Substitutions in a minibinder against an Ectocarpus ADF-H domain

A tryptophan is the landmark of this site, set on a strand near a helix bearing serine, glutamate and threonine side chains. The target is an ADF-H domain-containing protein from the brown alga Ectocarpus, and the binder is a helical, 76-residue minibinder. All structures and binding effects here are computed, not measured.

Target sequence: MQVGEAKALHTTKRSSGIDVSDASLAEAWASIRTDGEPQTNWCAFTYAEGSNSVIKLLGSGIGGVSELCSTLLDSMVAFCGVRVGDDKGSARFHRILFVGEEVGGMKKGRAALAKNAVFAVFEGASGGDHDFSSVEDLSVASVFQ

Starting binder: SAYEEFFRSLTPEAQRLFRELIRRFPDLSPAVAQRVMQRFANLGGDPELQERVLRNALRHPDRFRETLDEIERNLQ

Computed backbone of the complex, before any changes:
């Protein structure tokens, strides 16, 4: 399943009620998808303050999954994209839904319903989709090794 | 310098936490230290997030070392 099919999975931001129109989102992912030196290798999105539907960039960087983990809080919902290399030199691109353990049930349910709309921003993420609720579990996940 | 301007953009508490972090990792290259500080300065303009992320780094020095190592590899 390749990049073209990931684009076909993208829902319009308005049809889902989720607003991903902030250009910083696609720009962060493009930086990850584009080979570079230094290589941007993670980004995270979260809800804009006071919103259940507007998505903003939380951060991005070159410090890998461990840097992503240092940014996440147990009280937050984050939609994350990561790039990892393998020993054969091929990059893998993963999508992560993080719903922290302190997140209330209503917001947790909304995040599950929003997942596909936000994940459509992460085009070409053929390394798979993953759910985490704990920074510790994410920090040791073997799939990102 | 750009390093000094990035540092001044942090809240006073974030500056104190960052100094403590740098003291705990005295072998950081200037390039890595600058990248780390820029990262903290750019945390969405949220002072509470800046402080919590810095405190978390101080509480988990092994995890922070992994981040520093990845940054250094990426800059080479």
């Amino acid at each position: 399943m390749q990049v073209g099919e990931a684009k076909a999975l993208h829902t319009t931001k308005r049809s889902s009620g989720i607003d991903v129109s902030d250009a910083s989102l696609a720009e962060a992912w493009a930086s990850i998808r584009t080979d570079g030196e230094p290589q941007t290798n993670w980004c995270a999105f979260t809800y804009a303050e006071g919103s259940n539907s507007v998505i903003k960039l939380l951060g991005s960087g070159i410090g890998g999954v461990s840097e992503l983990c240092s940014t996440l809080l147990d009280s937050m919902v984050a939609f994350c994209g990561v790039r990892v290399g393998d020993d054969k030199g091929s990059a893998r691109f993963h999508r992560i839904l993080f719903v922290g353990e302190e997140v209330g049930g209503m917001k947790k349910g909304r995040a599950a319903l929003a997942k596909n709309a936000v994940f459509a921003v992460f085009e070409g993420a053929s390394g798979g989709d993953h759910d985490f609720s704990s920074v510790e579990d994410l920090s040791v996940a073997s799939v990102f090794q | 310098s750009a390093y000094e301007e990035f540092f001044r953009s942090l809240t006073p508490e974030a500056q104190r936490l960052f100094r403590e972090l740098i003291r705990r990792f005295p072998d950081l290259s200037p390039a890595v230290a600058q990248r780390v500080m820029q990262r903290f300065a750019n945390l969405g303009g949220d002072p509470e997030l800046q402080e919590r992320v810095l405190r978390n780094a101080l509480r988990h020095p092994d995890r922070f070392r992994e981040t520093l190592d990845e940054i250094e590899r990426n800059l080479q």

At the outset, the binder's helix 3 faces the tryptophan, target Trp42. Helix 4 lies against target Ser70 and Leu73, and helix 5 runs from target Ser66 toward Ile62 and Pro38. Each candidate is made from, and compared with, the best design so far.

1. The N74Q variant is predicted to bind better, and is kept. Like the asparagine, Gln74 in helix 5 hydrogen-bonds to the backbone of target Gln39 and Ile62, although packing on Pro38 drops out. The longer amide may reach these loops more comfortably. Elsewhere, binder Arg63 meets target Ser66, and binder Arg73 forms a salt bridge with target Asp86.

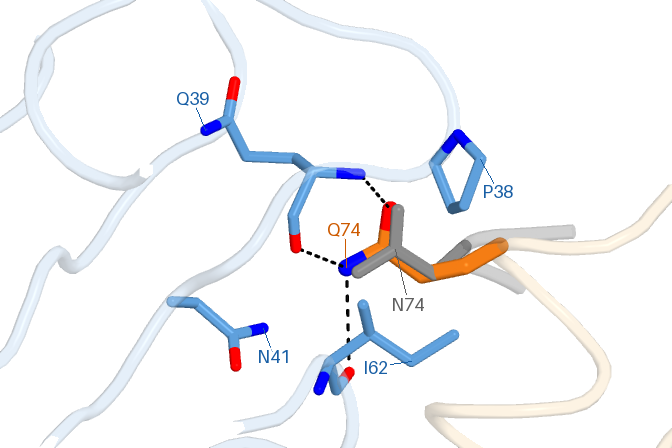
N74Q near target Pro38, Gln39 and Ile62, with the old side chain gray, the new one orange and target residues blue. These views use one predicted model apiece and draw its polar contacts as dashes; the text follows the consensus of the predictions, so the two can differ.

2. With R39H, in helix 3, the modelled binder holds the target more tightly, and this too is carried forward. Arg39 packs on target Trp42 and Glu67, salt-bridges to Glu67 and hydrogen-bonds to Thr71. Histidine gives up the salt bridge, keeps the rest and adds packing on Thr71. A compact polar ring seems to matter more here than charge.

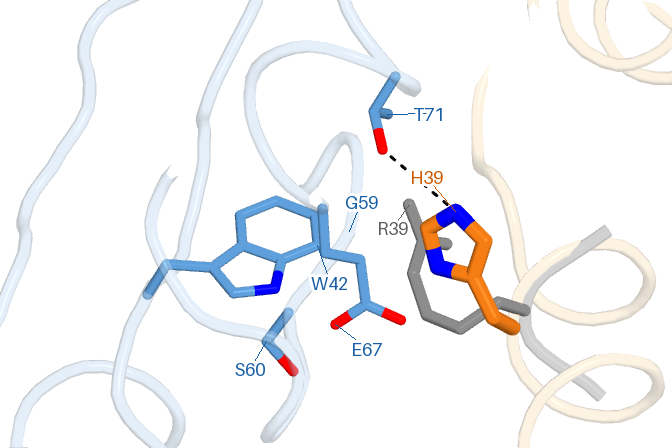
R39H beside target Trp42, Glu67 and Thr71.

3. The H39F substitution reduces predicted affinity, so histidine stays. Phenylalanine still rests on target Trp42 and Glu67, but cannot hydrogen-bond to Thr71 and no longer touches it. The salt bridge between binder Arg63 and target Glu136 also goes. In this setting, the new ring apparently offers nothing to repay those losses.

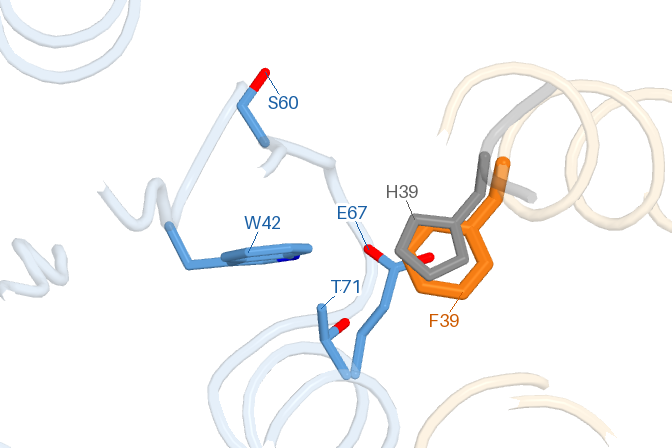
H39F with target Trp42, Glu67 and Thr71.

4. The I71N variant is expected to bind about equally, and is not kept. Both side chains at this helix 5 position pack on target Ile62, and asparagine adds a hydrogen bond to Glu67. Meanwhile, binder His39 loses its packing on Glu67, and binder Glu70 its bond to target Asn41. The gains and losses may simply cancel.

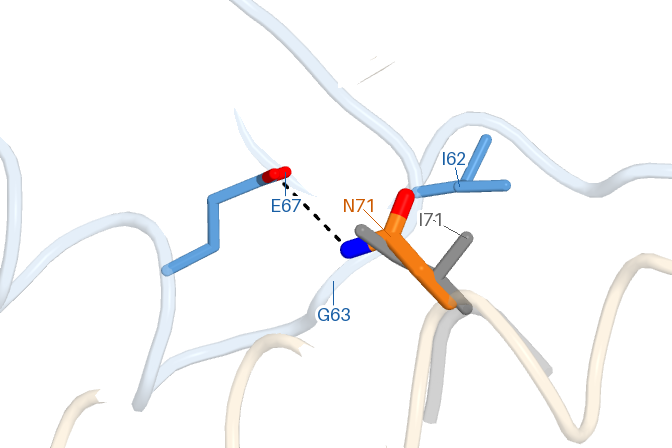
I71N next to target Ile62, Gly63 and Glu67.

5. With R52F and R63Y together, predicted binding is far weaker, and the pair is dropped. Arg52 in helix 4 normally packs on target Leu73 and hydrogen-bonds to Ser75, while Arg63 in helix 5 contacts Cys69 and pairs with Glu136. The candidate has no reliable placement on the target, so we cannot read its contacts or apportion the loss from it alone.

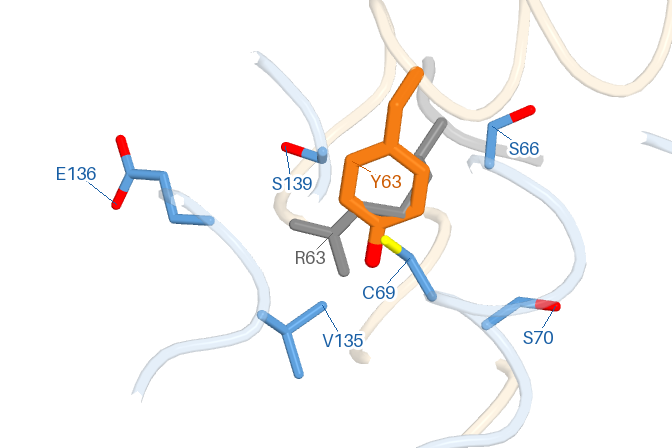
R63Y near target Cys69, Val135 and Glu136.

6. The E66Y substitution is neutral for computed affinity, and Glu66 stays. Glutamate and tyrosine alike only graze target Ser66, while neighboring helix 5 contacts shuffle a little. The position seems too peripheral for an aromatic ring to earn anything.

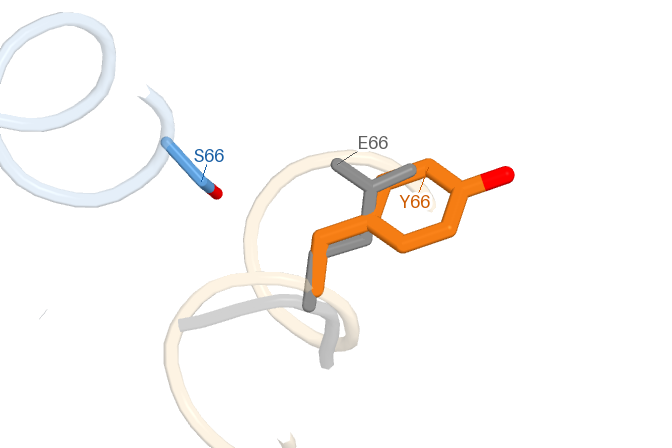
E66Y beside target Ser66.

7. The variant combining E66Q and T67R is predicted to bind far worse, and is discarded. Binder Thr67 sits close against the target helix, hydrogen-bonding to Ser66 and the Glu67 backbone. The variant finds no dependable pose. Since binder position 66 tolerates tyrosine, crowding by arginine is the likelier cause, though neither substitution is tested alone.

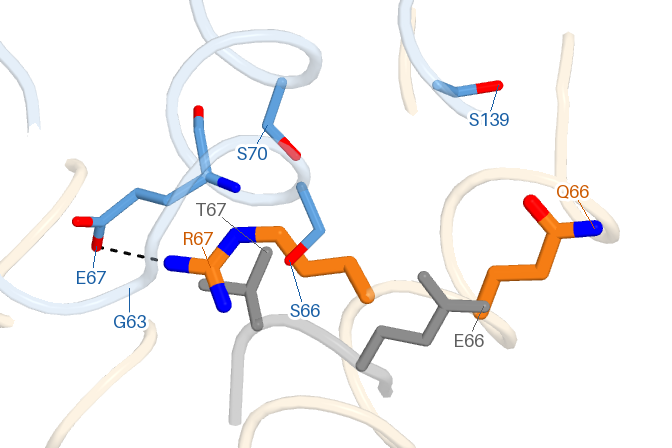
T67R and E66Q with target Gly63, Ser66, Glu67 and Ser70.

8. With R35W, the binder appears in the model to bind far less tightly, so Arg35 remains. This helix 3 arginine lies on target Ile62, whereas tryptophan packs on and hydrogen-bonds to Glu67. Binder His39 then loses its contact with target Trp42 and its bond to Thr71. The bulky indole plausibly disturbs the histidine one turn away.

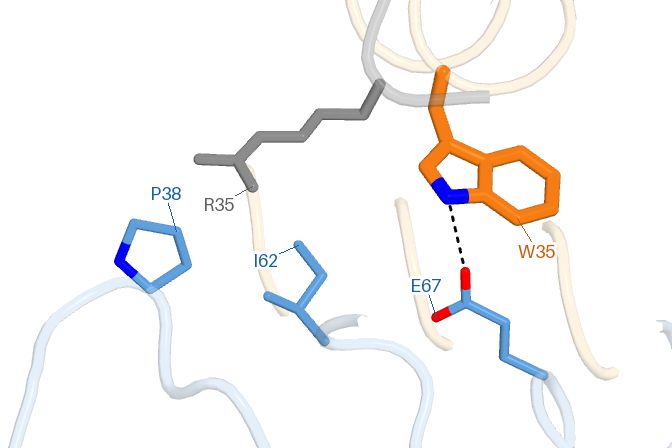
R35W among target Pro38, Ile62 and Glu67.

9. The R35E and L49D substitutions together reduce predicted affinity, and neither is kept. Glu35 still packs on target Ile62. In helix 4, Leu49 brushes target Leu58, Leu73 and Met76, while aspartate makes no lasting contact. Added negative charge may suit this acidic site poorly, or the leucine may be missed; the pair cannot tell us which.

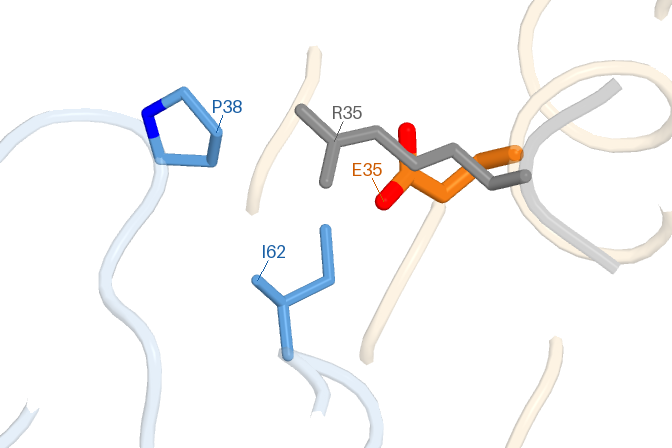
R35E near target Pro38 and Ile62.

10. The R52F variant is predicted to bind far worse, and is set aside. Phenylalanine keeps the packing on target Leu73 but cannot supply arginine's hydrogen bond to Ser75, and binder His39 comes away from target Thr71. The polar tip probably helps hold the binder in register. This substitution alone could account for the result of candidate 5.

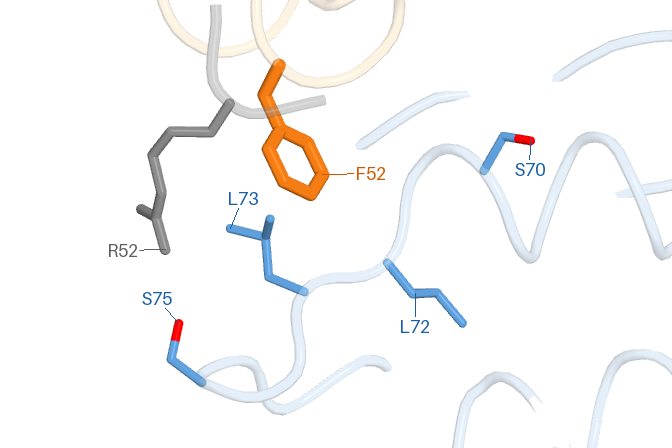
R52F beside target Leu73 and Ser75.

11. With L43F and T67A, the binder is expected to bind more tightly, and this becomes the best design so far. In helix 3, Phe43 packs on target Leu58, which leucine only skims. Ala67 gives up threonine's hydrogen bonds and rests on target Ser66 and Glu67. Binder His39 gains a bond to Glu67, and binder Asn56 one to the target Leu72 backbone. Fuller hydrophobic packing and a closer helix approach are both plausible, but neither substitution can be credited separately.

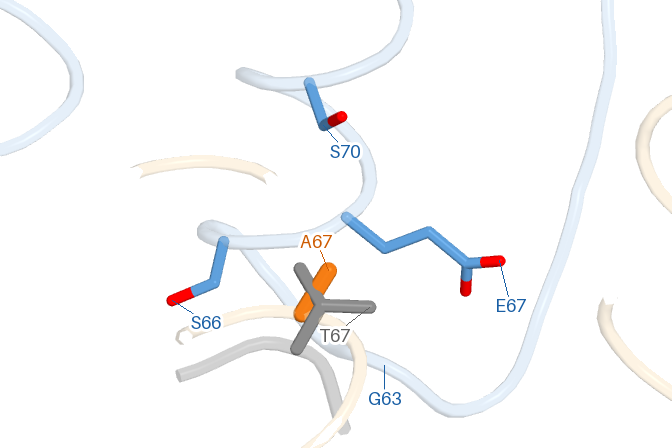
T67A against target Ser66, Glu67 and Ser70.

12. The N56R substitution sharply reduces computed affinity, so asparagine stays. Arginine at this helix 4 position still packs on target Leu73 but loses the hydrogen bond to the Leu72 backbone. A short amide may fit this loop better than a long, charged chain, although the lost bond hardly explains so large a drop.

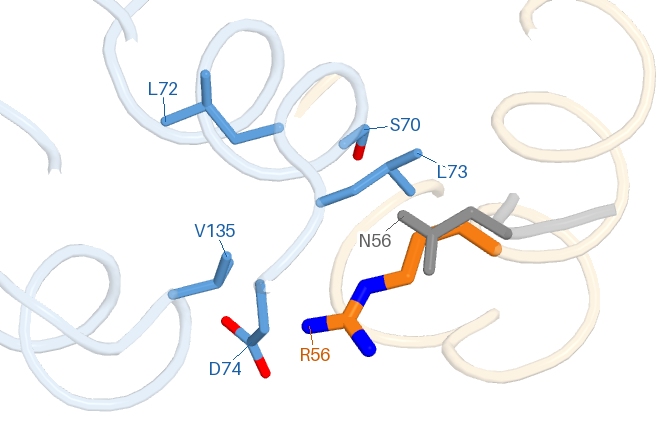
N56R near target Leu72, Leu73 and Asp74.

13. The variant with D46R and R63N is predicted to bind about equally, and is not adopted. Binder Asp46, in a loop, lies near the like-charged target Glu49; arginine removes that repulsion but makes only glancing contacts. Asn63 keeps target Ser70 and trades Val135 for Cys69, while binder His39 loses its bond to Glu67. Either both substitutions matter little or they offset each other.

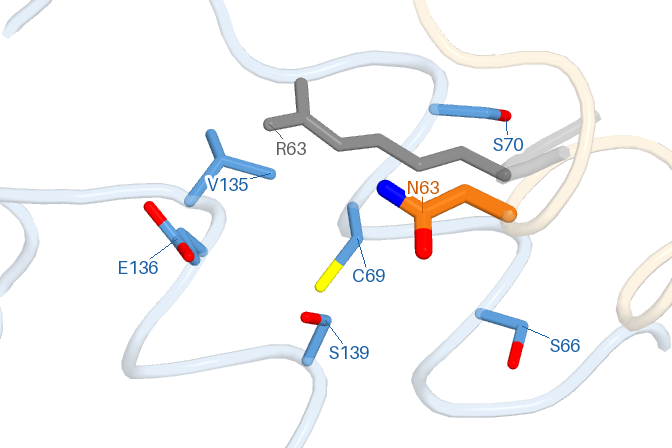
R63N with target Cys69, Ser70 and Val135.

14. With H39F, now alongside Phe43 and Ala67, the modelled binder holds just as tightly, and histidine is retained. Phenylalanine forfeits the hydrogen bonds to target Glu67 and Thr71 but, unlike in candidate 3, packs on Ser70 and Thr71 as well as Trp42 and Glu67. Binder Asn42 also bonds to the target Leu58 backbone. Broader contact can apparently replace histidine's bonds, depending on the surroundings.

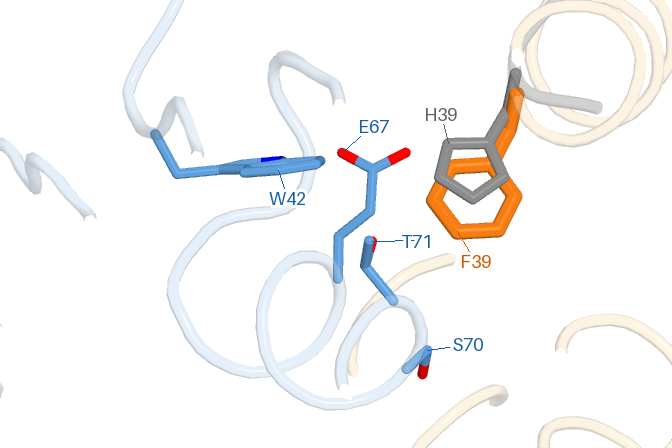
H39F among target Trp42, Glu67, Ser70 and Thr71.

15. The H60R substitution leaves predicted affinity about unchanged, and is not kept. His60, in a binder loop, has no stable partner, whereas arginine salt-bridges to target Asp74 and Glu136 and packs on Val135. Binder Arg63 loses Val135 in turn. Salt bridges at the rim may barely repay the cost of shedding water and ordering a flexible chain.

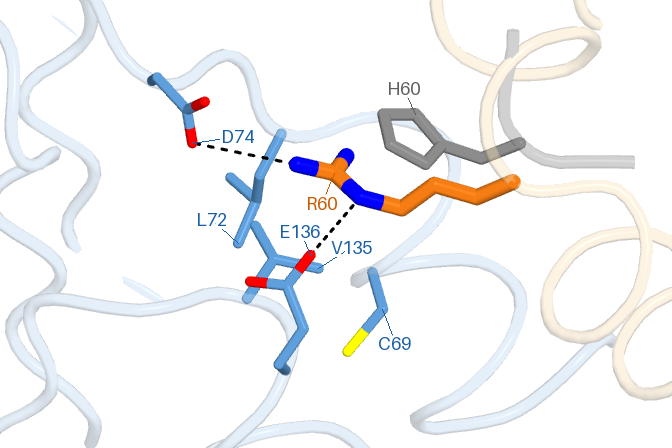
H60R near target Asp74, Val135 and Glu136.

16. The variant pairing R35V with N56R is expected to bind worse, and is dropped. Valine scarcely reaches target Ile62, and binder His39 loses its packing on Thr71. This time Arg56 keeps the bond to the target Leu72 backbone and packs on Leu73 and Val135. That may be why the loss is milder than in candidate 12, but the two effects cannot be separated.

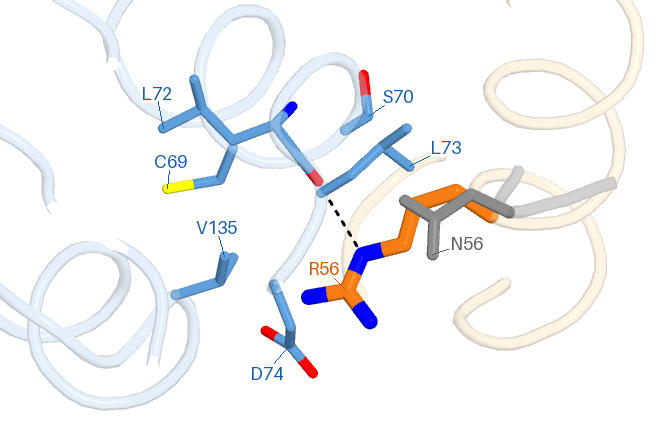
N56R beside target Leu72, Leu73 and Val135.

The best design overall is candidate 11, carrying R39H, L43F, T67A and N74Q. It is predicted to bind far better than the starting design, with a confidently modelled interface.

Final binder: SAYEEFFRSLTPEAQRLFRELIRRFPDLSPAVAQRVMQHFANFGGDPELQERVLRNALRHPDRFREALDEIERQLQ

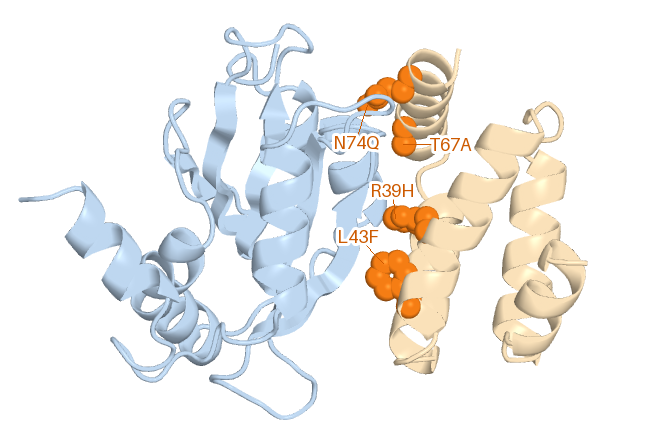
The final complex, with the target pale blue, the binder pale orange and side chains that differ from the start as orange spheres.

The predictions favor a compact ring at binder position 39, against target Trp42, Glu67 and Thr71. Histidine is the more dependable choice, since phenylalanine matches it in only one setting. They favor Gln74 for the backbone of target Gln39 and Ile62, and, as a pair, a large hydrophobe at 43 on target Leu58 with a small side chain at 67 against the target helix. They also favor keeping Arg35 on target Ile62, Arg52 reaching across Leu73 to Ser75, and the short amide of Asn56 at the Leu72 backbone.

The changes to avoid are tryptophan at binder position 35, phenylalanine at 52, arginine at 56 and, less certainly, arginine at 67. Extra salt bridges at the rim bring no predicted gain, even on this acidic surface. What the target appears to want is close packing, with hydrogen bonds from side chains of the right length.